Our target is a protein from Erythrobacteraceae that contains a peptidase S24/S26A/S26B/S26C domain. Its site is mostly beta strand, with backbone available for pairing and hydrophobic side chains among lysines and arginines.

Here is the target sequence: MIGYKIAMIRDKSMEPRLPKGSLVLFKSKVRPKRGDTVLALHPEIGKVVQRVTAVGRKGGVHLSAECKRGDEAQSVGRVEPADVLGVMVRRLV

And here is our starting minibinder, 89 residues long: QPSLFERFLDLFFGGESEEEEAAVKAAFAALARETGEDVDVEDDDVEDEDDEEGQIRAFLRFARRVARHLSRRVRRIFFRLVRRALRRL

Co-folded model of the target and the binder:
Amino acid sequence: MIGYKIAMIRDKSMEPRLPKGSLVLFKSKVRPKRGDTVLALHPEIGKVVQRVTAVGRKGGVHLSAECKRGDEAQSVGRVEPADVLGVMVRRLV
Amino acid sequence: QPSLFERFLDLFFGGESEEEEAAVKAAFAALARETGEDVDVEDDDVEDEDDEEGQIRAFLRFARRVARHLSRRVRRIFFRLVRRALRRL
Repeated sequence: MIGYKIAMIRDKSMEPRLPKGSLVLFKSKVRPKRGDTVLALHPEIGKVVQRVTAVGRKGGVHLSAECKRGDEAQSVGRVEPADVLGVMVRRLV
Repeated sequence: QPSLFERFLDLFFGGESEEEEAAVKAAFAALARETGEDVDVEDDDVEDEDDEEGQIRAFLRFARRVARHLSRRVRRIFFRLVRRALRRL
């Protein structure tokens, strides 16, 4: 069945759309697609919220920041599909 | 197409006053500050309608846990929002 996570945005990588401090609802166990915003677990960075720019043929999920400031625009790159914890439904606050 | 749980959350977070919104934000900020963890609304992998009611119950268990760390005033607002959301659902 569908699961949910509520997460607080903890960095500025998704500004201005998702400011630091926002609460966002994610739906788990849903396959991500290009254009989705996802909660993911990156092995080096930890939990991140970024936008899917591509899904590879082997299922690799490519993530990028939306923030246009260079020091805040650190895209995490590729994660495994299993490391996508949820797909954004909407901002709550 | 929103699920029952999503409708509940929209009603819960869709507070009508600045006081209600501030109380919800303060509760989640306090939790994040103390635990560093996001809120997982745990469900099981059972695919039936009981899972959606289970998700609301899981959220209510979470709310009771968080409420132990909130002031009496904020706790009253928090549970008022819960009751209001359930009534309107």

All the structures and binding effects we discuss come from computation rather than experiment. A script picks the replacements, and each candidate is built on and compared with the best design so far, which we call the template. Replacements are always in the binder.

## Candidate 1

We begin with phenylalanine in place of Asp40, isoleucine in place of Glu42 and tryptophan in place of Gln55, which together are predicted to bind better. Binder positions 40 and 42 gain backbone hydrogen bonds to target Ile6 and Tyr4, while the tryptophan covers target Ile2, Gly3 and Tyr4. Pairing and packing plausibly outweigh a lost salt bridge to target Lys5. This becomes the template.

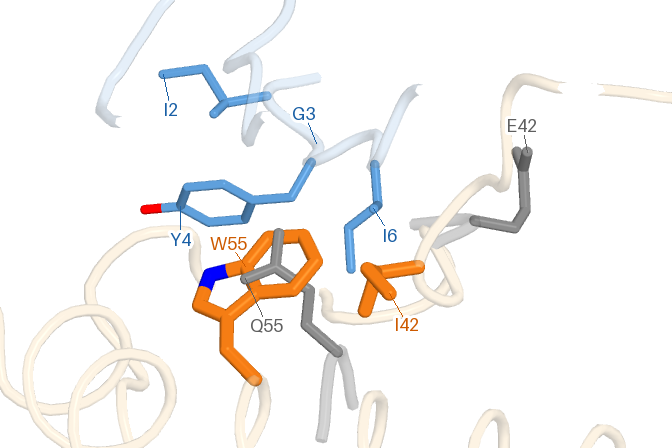
Tryptophan in place of Gln55 and isoleucine in place of Glu42, with old side chains gray, new ones orange, and target Ile2, Gly3, Tyr4 and Ile6 blue. Each close-up shows one of several predicted models, with close polar atoms joined by dashes; the discussion ignores those that don't recur across predictions.

## Candidate 2

Methionine in place of Leu9, proline in place of Asp38 and leucine in place of Val46 are expected to reduce affinity. Proline cannot keep the aspartate's salt bridge to target Arg10. The binder also shifts, and its Phe13 loses target Ile6.

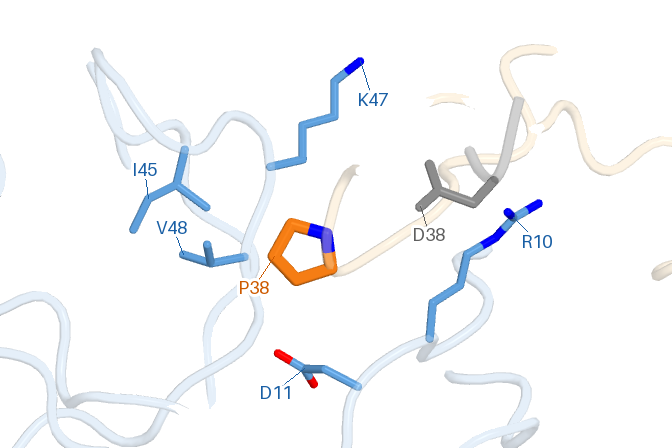
Proline in place of Asp38 near target Arg10 and Asp11, with the old binder overlaid on the new pose.

## Candidate 3

With glutamate in place of both Asp38 and Phe40, and tyrosine in place of Val46, the design is far inferior by the score. No reliable pose emerges, so contacts cannot tell us why. Perhaps the pairing strand tolerates the added charge poorly.

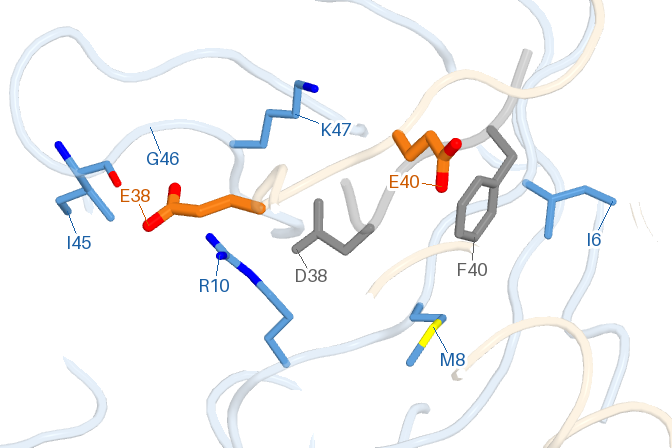
Glutamate in place of Asp38 and Phe40, overlaid on the earlier pose near target Ile6, Met8 and Arg10.

## Candidate 4

Aspartate in place of Phe5 and glutamate in place of Asp10 are disfavored by the calculation. Position 5 still meets target Tyr4, but a carboxylate is probably a poorer partner for that ring. Position 10 keeps its salt bridge to target Arg90 but stops packing against it.

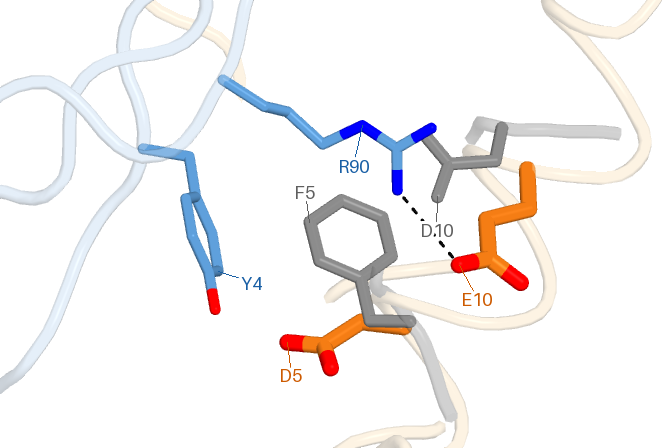
Aspartate in place of Phe5 and glutamate in place of Asp10, with target Tyr4 and Arg90.

## Candidate 5

Now take tyrosine in place of Phe13 and leucine in place of Phe40: predicted binding is much worse. The tyrosine retains target Leu92 and Val93 but loses Ile6, suggesting that its hydroxyl suits this greasy patch poorly. The leucine preserves the backbone bond to target Ile6, though it may share the blame.

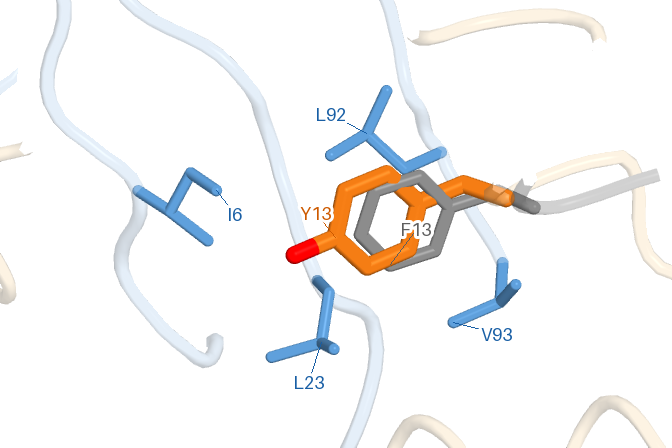
Tyrosine in place of Phe13, with target Ile6, Leu23, Leu92 and Val93.

## Candidate 6

Aspartate in place of both Glu6 and Phe40, with isoleucine in place of Phe59, is strongly disfavored. In the template, Glu6 reaches target Val89 and Arg90, and a shorter acid might fall short. Without a dependable pose, that remains a guess.

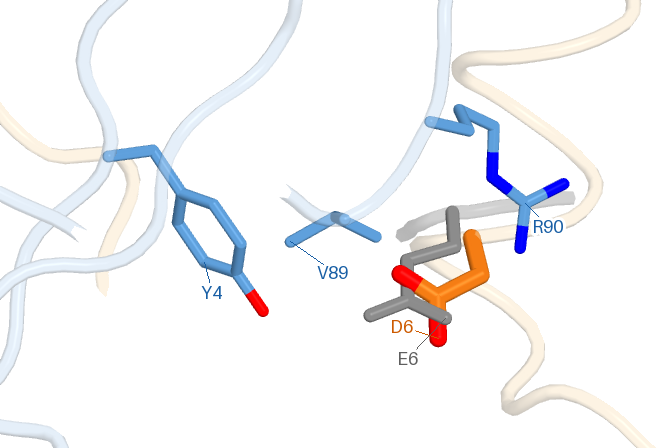
Aspartate in place of Glu6, overlaid on the earlier pose near target Tyr4, Val89 and Arg90.

## Candidate 7

Methionine in place of Leu9, arginine in place of Lys25 and isoleucine in place of Phe28 are predicted to bind worse. Methionine adds contact with target Leu92, but arginine only grazes target Val93 and isoleucine misses target Ile6. The lost packing seems to outweigh the gain.

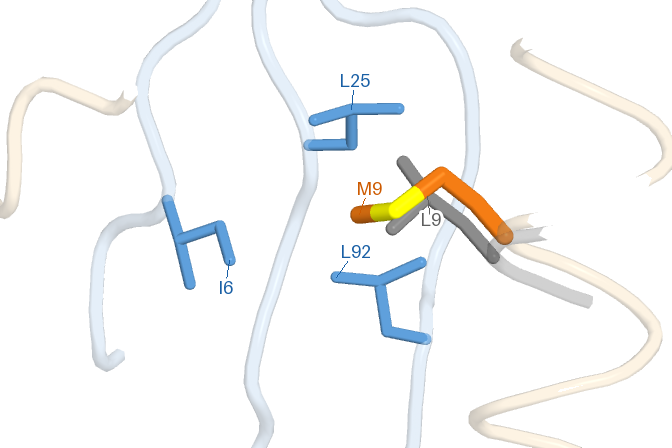
Methionine in place of Leu9, with target Ile6, Leu25 and Leu92.

## Candidate 8

Glutamate in place of both Ala29 and Arg33 is expected to enhance affinity. Where alanine hardly reached target Met8, the new Glu29 lies against it and forms a salt bridge with target Arg10. Position 33 has no stable contact here, although reversing its charge may suit this basic site. We carry both forward.

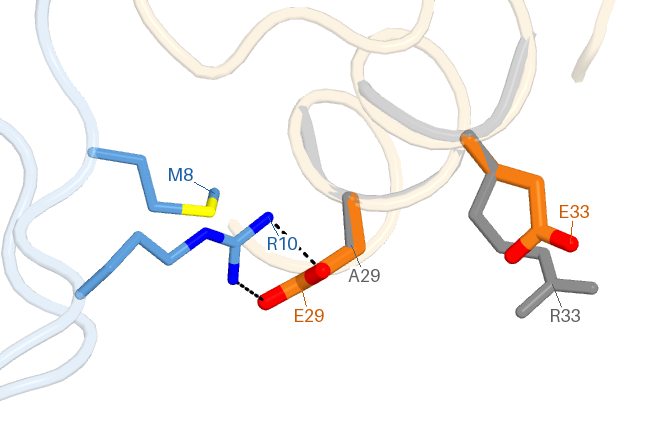
Glutamate in place of Ala29 and Arg33, with target Met8 and Arg10.

## Candidate 9

Glutamine in place of Ala22, arginine in place of Lys25 and isoleucine in place of Asp44 prove inferior by the score. The isoleucine gains a backbone bond to target Tyr4. However, the arginine sits near target Arg91, where repulsion is likely, and binder Glu29 loses its salt bridge.

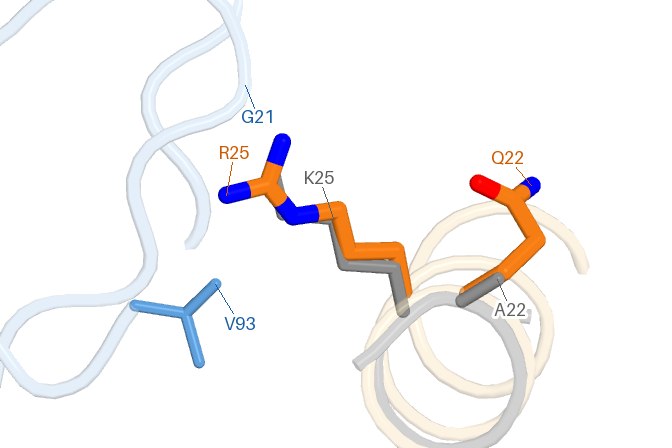
Arginine in place of Lys25 and glutamine in place of Ala22, with target Gly21 and Val93.

## Candidate 10

With alanine in place of both Glu29 and Val66, and proline in place of Phe40, expected affinity drops sharply. Position 29 gives up its bridge to target Arg10, and the binder moves. Proline has no amide hydrogen to donate, which may explain the lost backbone bond to target Ile6.

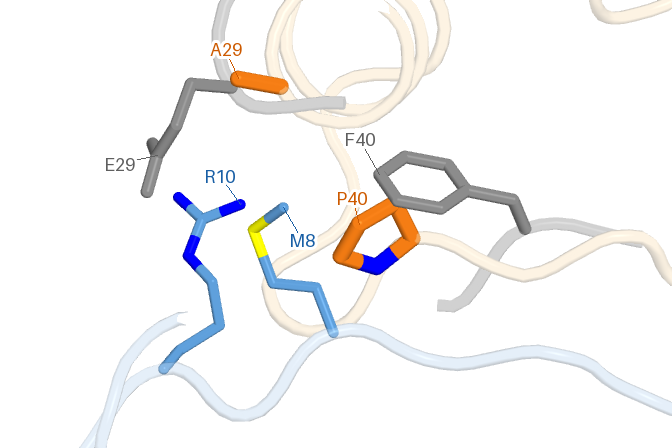
Proline in place of Phe40 and alanine in place of Glu29 near target Met8 and Arg10, with the old binder overlaid on the new pose.

## Candidate 11

Methionine in place of Glu16, glutamine in place of Glu21 and isoleucine in place of Asp44 are superior by the score, giving us a new template. None of the old residues held a lasting contact. Now the glutamine rests on target Val93, while the isoleucine bonds to the backbone of target Tyr4 and packs against Tyr4 and Ile6.

Notice that the strand pairing slides: binder Ile42 now partners target Ile6, and binder Phe40 target Met8. Candidate 9 also carried Ile44, so that replacement alone does not guarantee a gain.

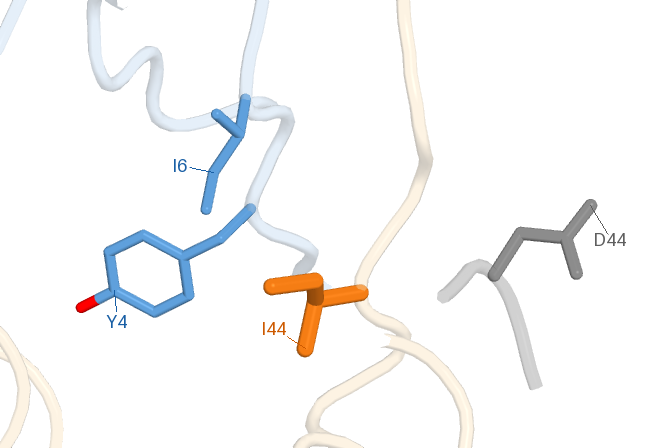
Isoleucine in place of Asp44 near target Tyr4 and Ile6, with the old binder overlaid on the new pose.

## Candidate 12

Aspartate in place of Glu6 and tyrosine in place of Asp43 are predicted to bind worse. One carbon shorter, the aspartate loses a hydrogen bond to target Tyr4 and a salt bridge to target Lys27. The tyrosine touches target Lys5 but cannot pair with its charge as Asp43 did.

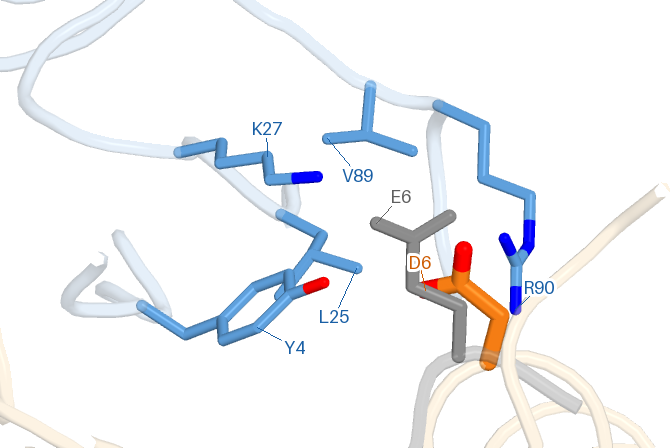
Aspartate in place of Glu6, with target Tyr4, Lys27 and Arg90.

## Candidate 13

Next come phenylalanine in place of Glu37, isoleucine in place of Glu47 and leucine in place of Phe62, which the calculation heavily disfavors. Position 37 loses its salt bridge to target Lys47 and its hydrogen bond to target Arg10, while position 62 lets go of target Ile6. Either could be costly.

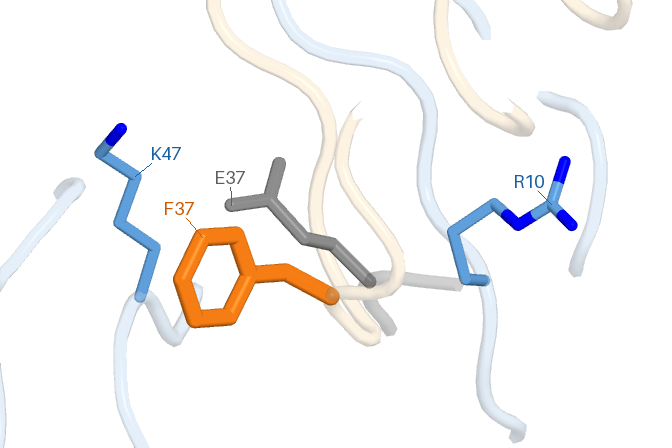
Phenylalanine in place of Glu37, with target Arg10 and Lys47.

## Candidate 14

Glutamine in place of Leu9, with alanine in place of both Gln21 and Val41, is expected to reduce affinity. Position 41 trades target Lys5, Leu39 and Lys47 for Ala7, and position 9 puts a polar side chain against target Leu25. Both probably weaken hydrophobic packing.

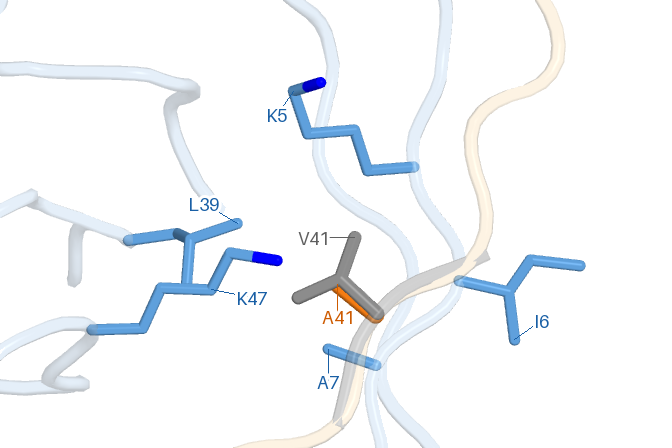
Alanine in place of Val41, with target Lys5, Ala7, Leu39 and Lys47.

## Candidate 15

Tyrosine in place of Asp38, glutamine in place of Val39 and tryptophan in place of Val41 are far inferior by the score. Tryptophan reaches target Leu85, but position 38 loses its backbone bond to target Arg10, and position 39 leaves target Val48 and Val49. Larger side chains may keep this strand from seating properly.

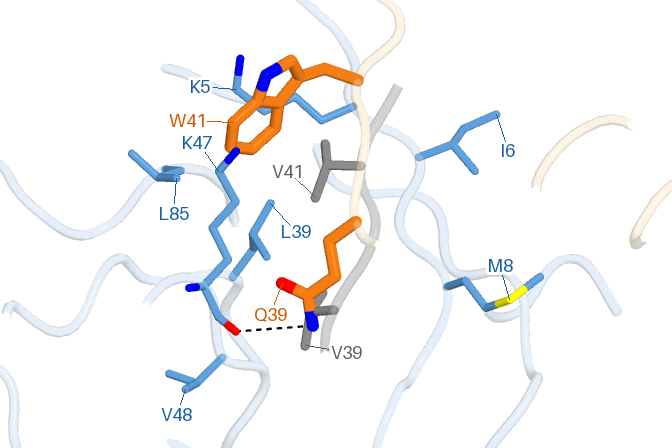
Glutamine in place of Val39 and tryptophan in place of Val41, with target Lys5, Leu39, Lys47 and Leu85.

## Candidate 16

Glutamine in place of Lys25, aspartate in place of Glu47 and histidine in place of Val74 leave predicted binding about the same. Glutamine removes a positive charge near target Arg91 and bonds to the backbone of target Gly21, but sacrifices packing on target Met8 and Leu23. These effects may cancel, and the other positions hardly engage. The template stays.

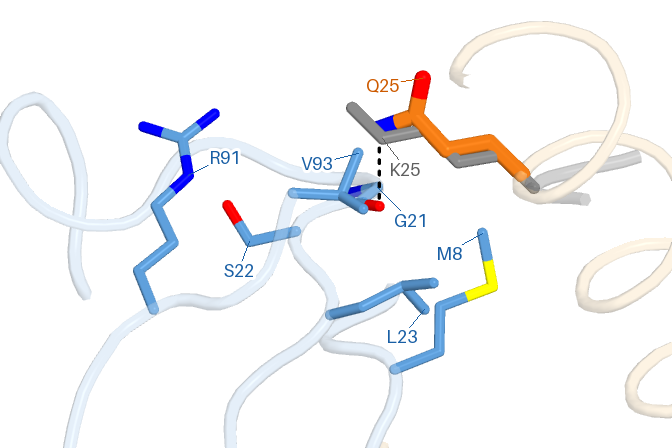
Glutamine in place of Lys25, with target Met8, Gly21, Leu23 and Arg91.

## Candidate 17

With tryptophan in place of both Glu6 and Phe28, and glutamate in place of Val41, the design is predicted to bind far worse. Both rings find packing, but the pose changes and position 6 loses its bridge to target Lys27. The glutamate pairs with target Lys5 while abandoning Leu39 and Lys47, apparently a poor exchange.

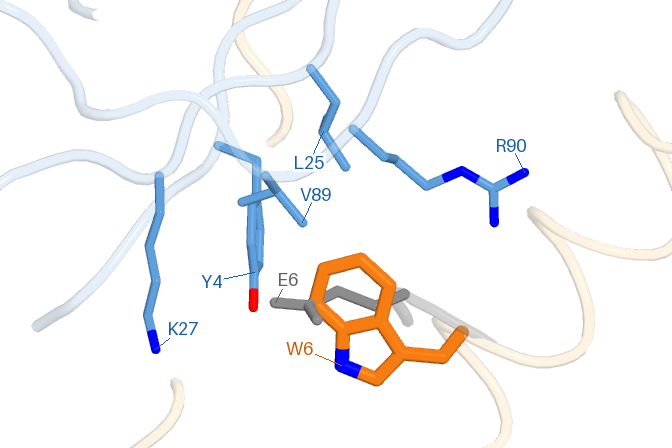
Tryptophan in place of Glu6, with target Tyr4, Leu25, Lys27 and Val89.

## Candidate 18

Asparagine in place of Asp38 and leucine in place of Phe62 are disfavored by the calculation. Asparagine keeps the backbone bond to target Arg10 and removes a like charge near target Asp11, which looks harmless. Suspicion therefore falls on the leucine, which only brushes target Ile6 where phenylalanine packed against it.

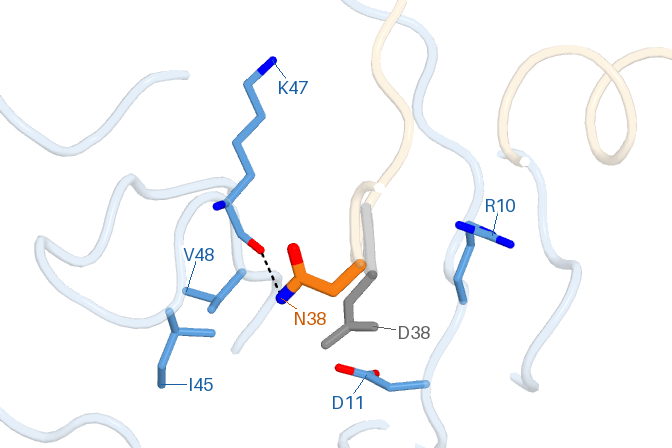
Asparagine in place of Asp38, with target Arg10 and Asp11.

## Candidate 19

Leucine in place of Glu37, asparagine in place of Asp43 and alanine in place of Glu49 are expected to reduce affinity greatly. Their salt bridges to target Lys47, Lys5 and Lys27, respectively, all disappear. Each position still touches the target, which points to charge as the missing ingredient.

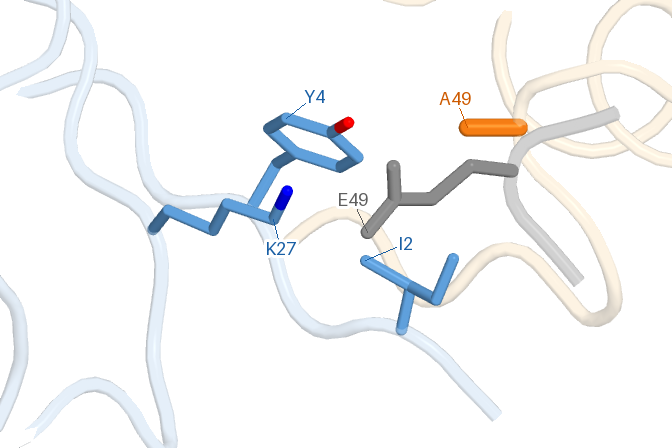
Alanine in place of Glu49, with target Ile2, Tyr4 and Lys27.

## What the predictions favor

Candidate 11 is our best design overall, far superior to the start by the score and with a confidently predicted interface. It combines the replacements of candidates 1, 8 and 11.

Here is its sequence: QPSLFERFLDLFFGGMSEEEQAAVKAAFEALAEETGEDVFVIDIDVEDEDDEEGWIRAFLRFARRVARHLSRRVRRIFFRLVRRALRRL

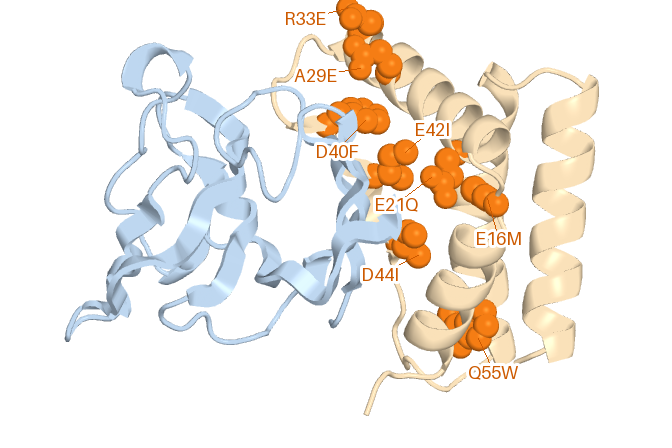
The final complex, with the target pale blue, the binder pale orange and side chains that differ from the start as orange spheres.

So what does this target want? Replacements always came in groups, so our lessons are inferences. The predictions favor a binder strand whose positions 40, 42 and 44 are hydrophobic and pair with the backbone of target Met8, Ile6 and Tyr4, with compact valines at 39 and 41. They favor phenylalanines at binder positions 13, 28 and 62 around target Ile6, and at position 5 against target Tyr4.

Around that core, they favor acids on the binder: Glu6 and Glu49 for target Lys27, Asp10 for target Arg90, Glu29 and Glu33 for target Arg10, Glu37 for target Lys47, and Asp43 for target Lys5. They argue against neutralizing these acids, shortening Glu6, shrinking the phenylalanines, replacing Phe40, crowding the strand, or putting arginine at binder position 25.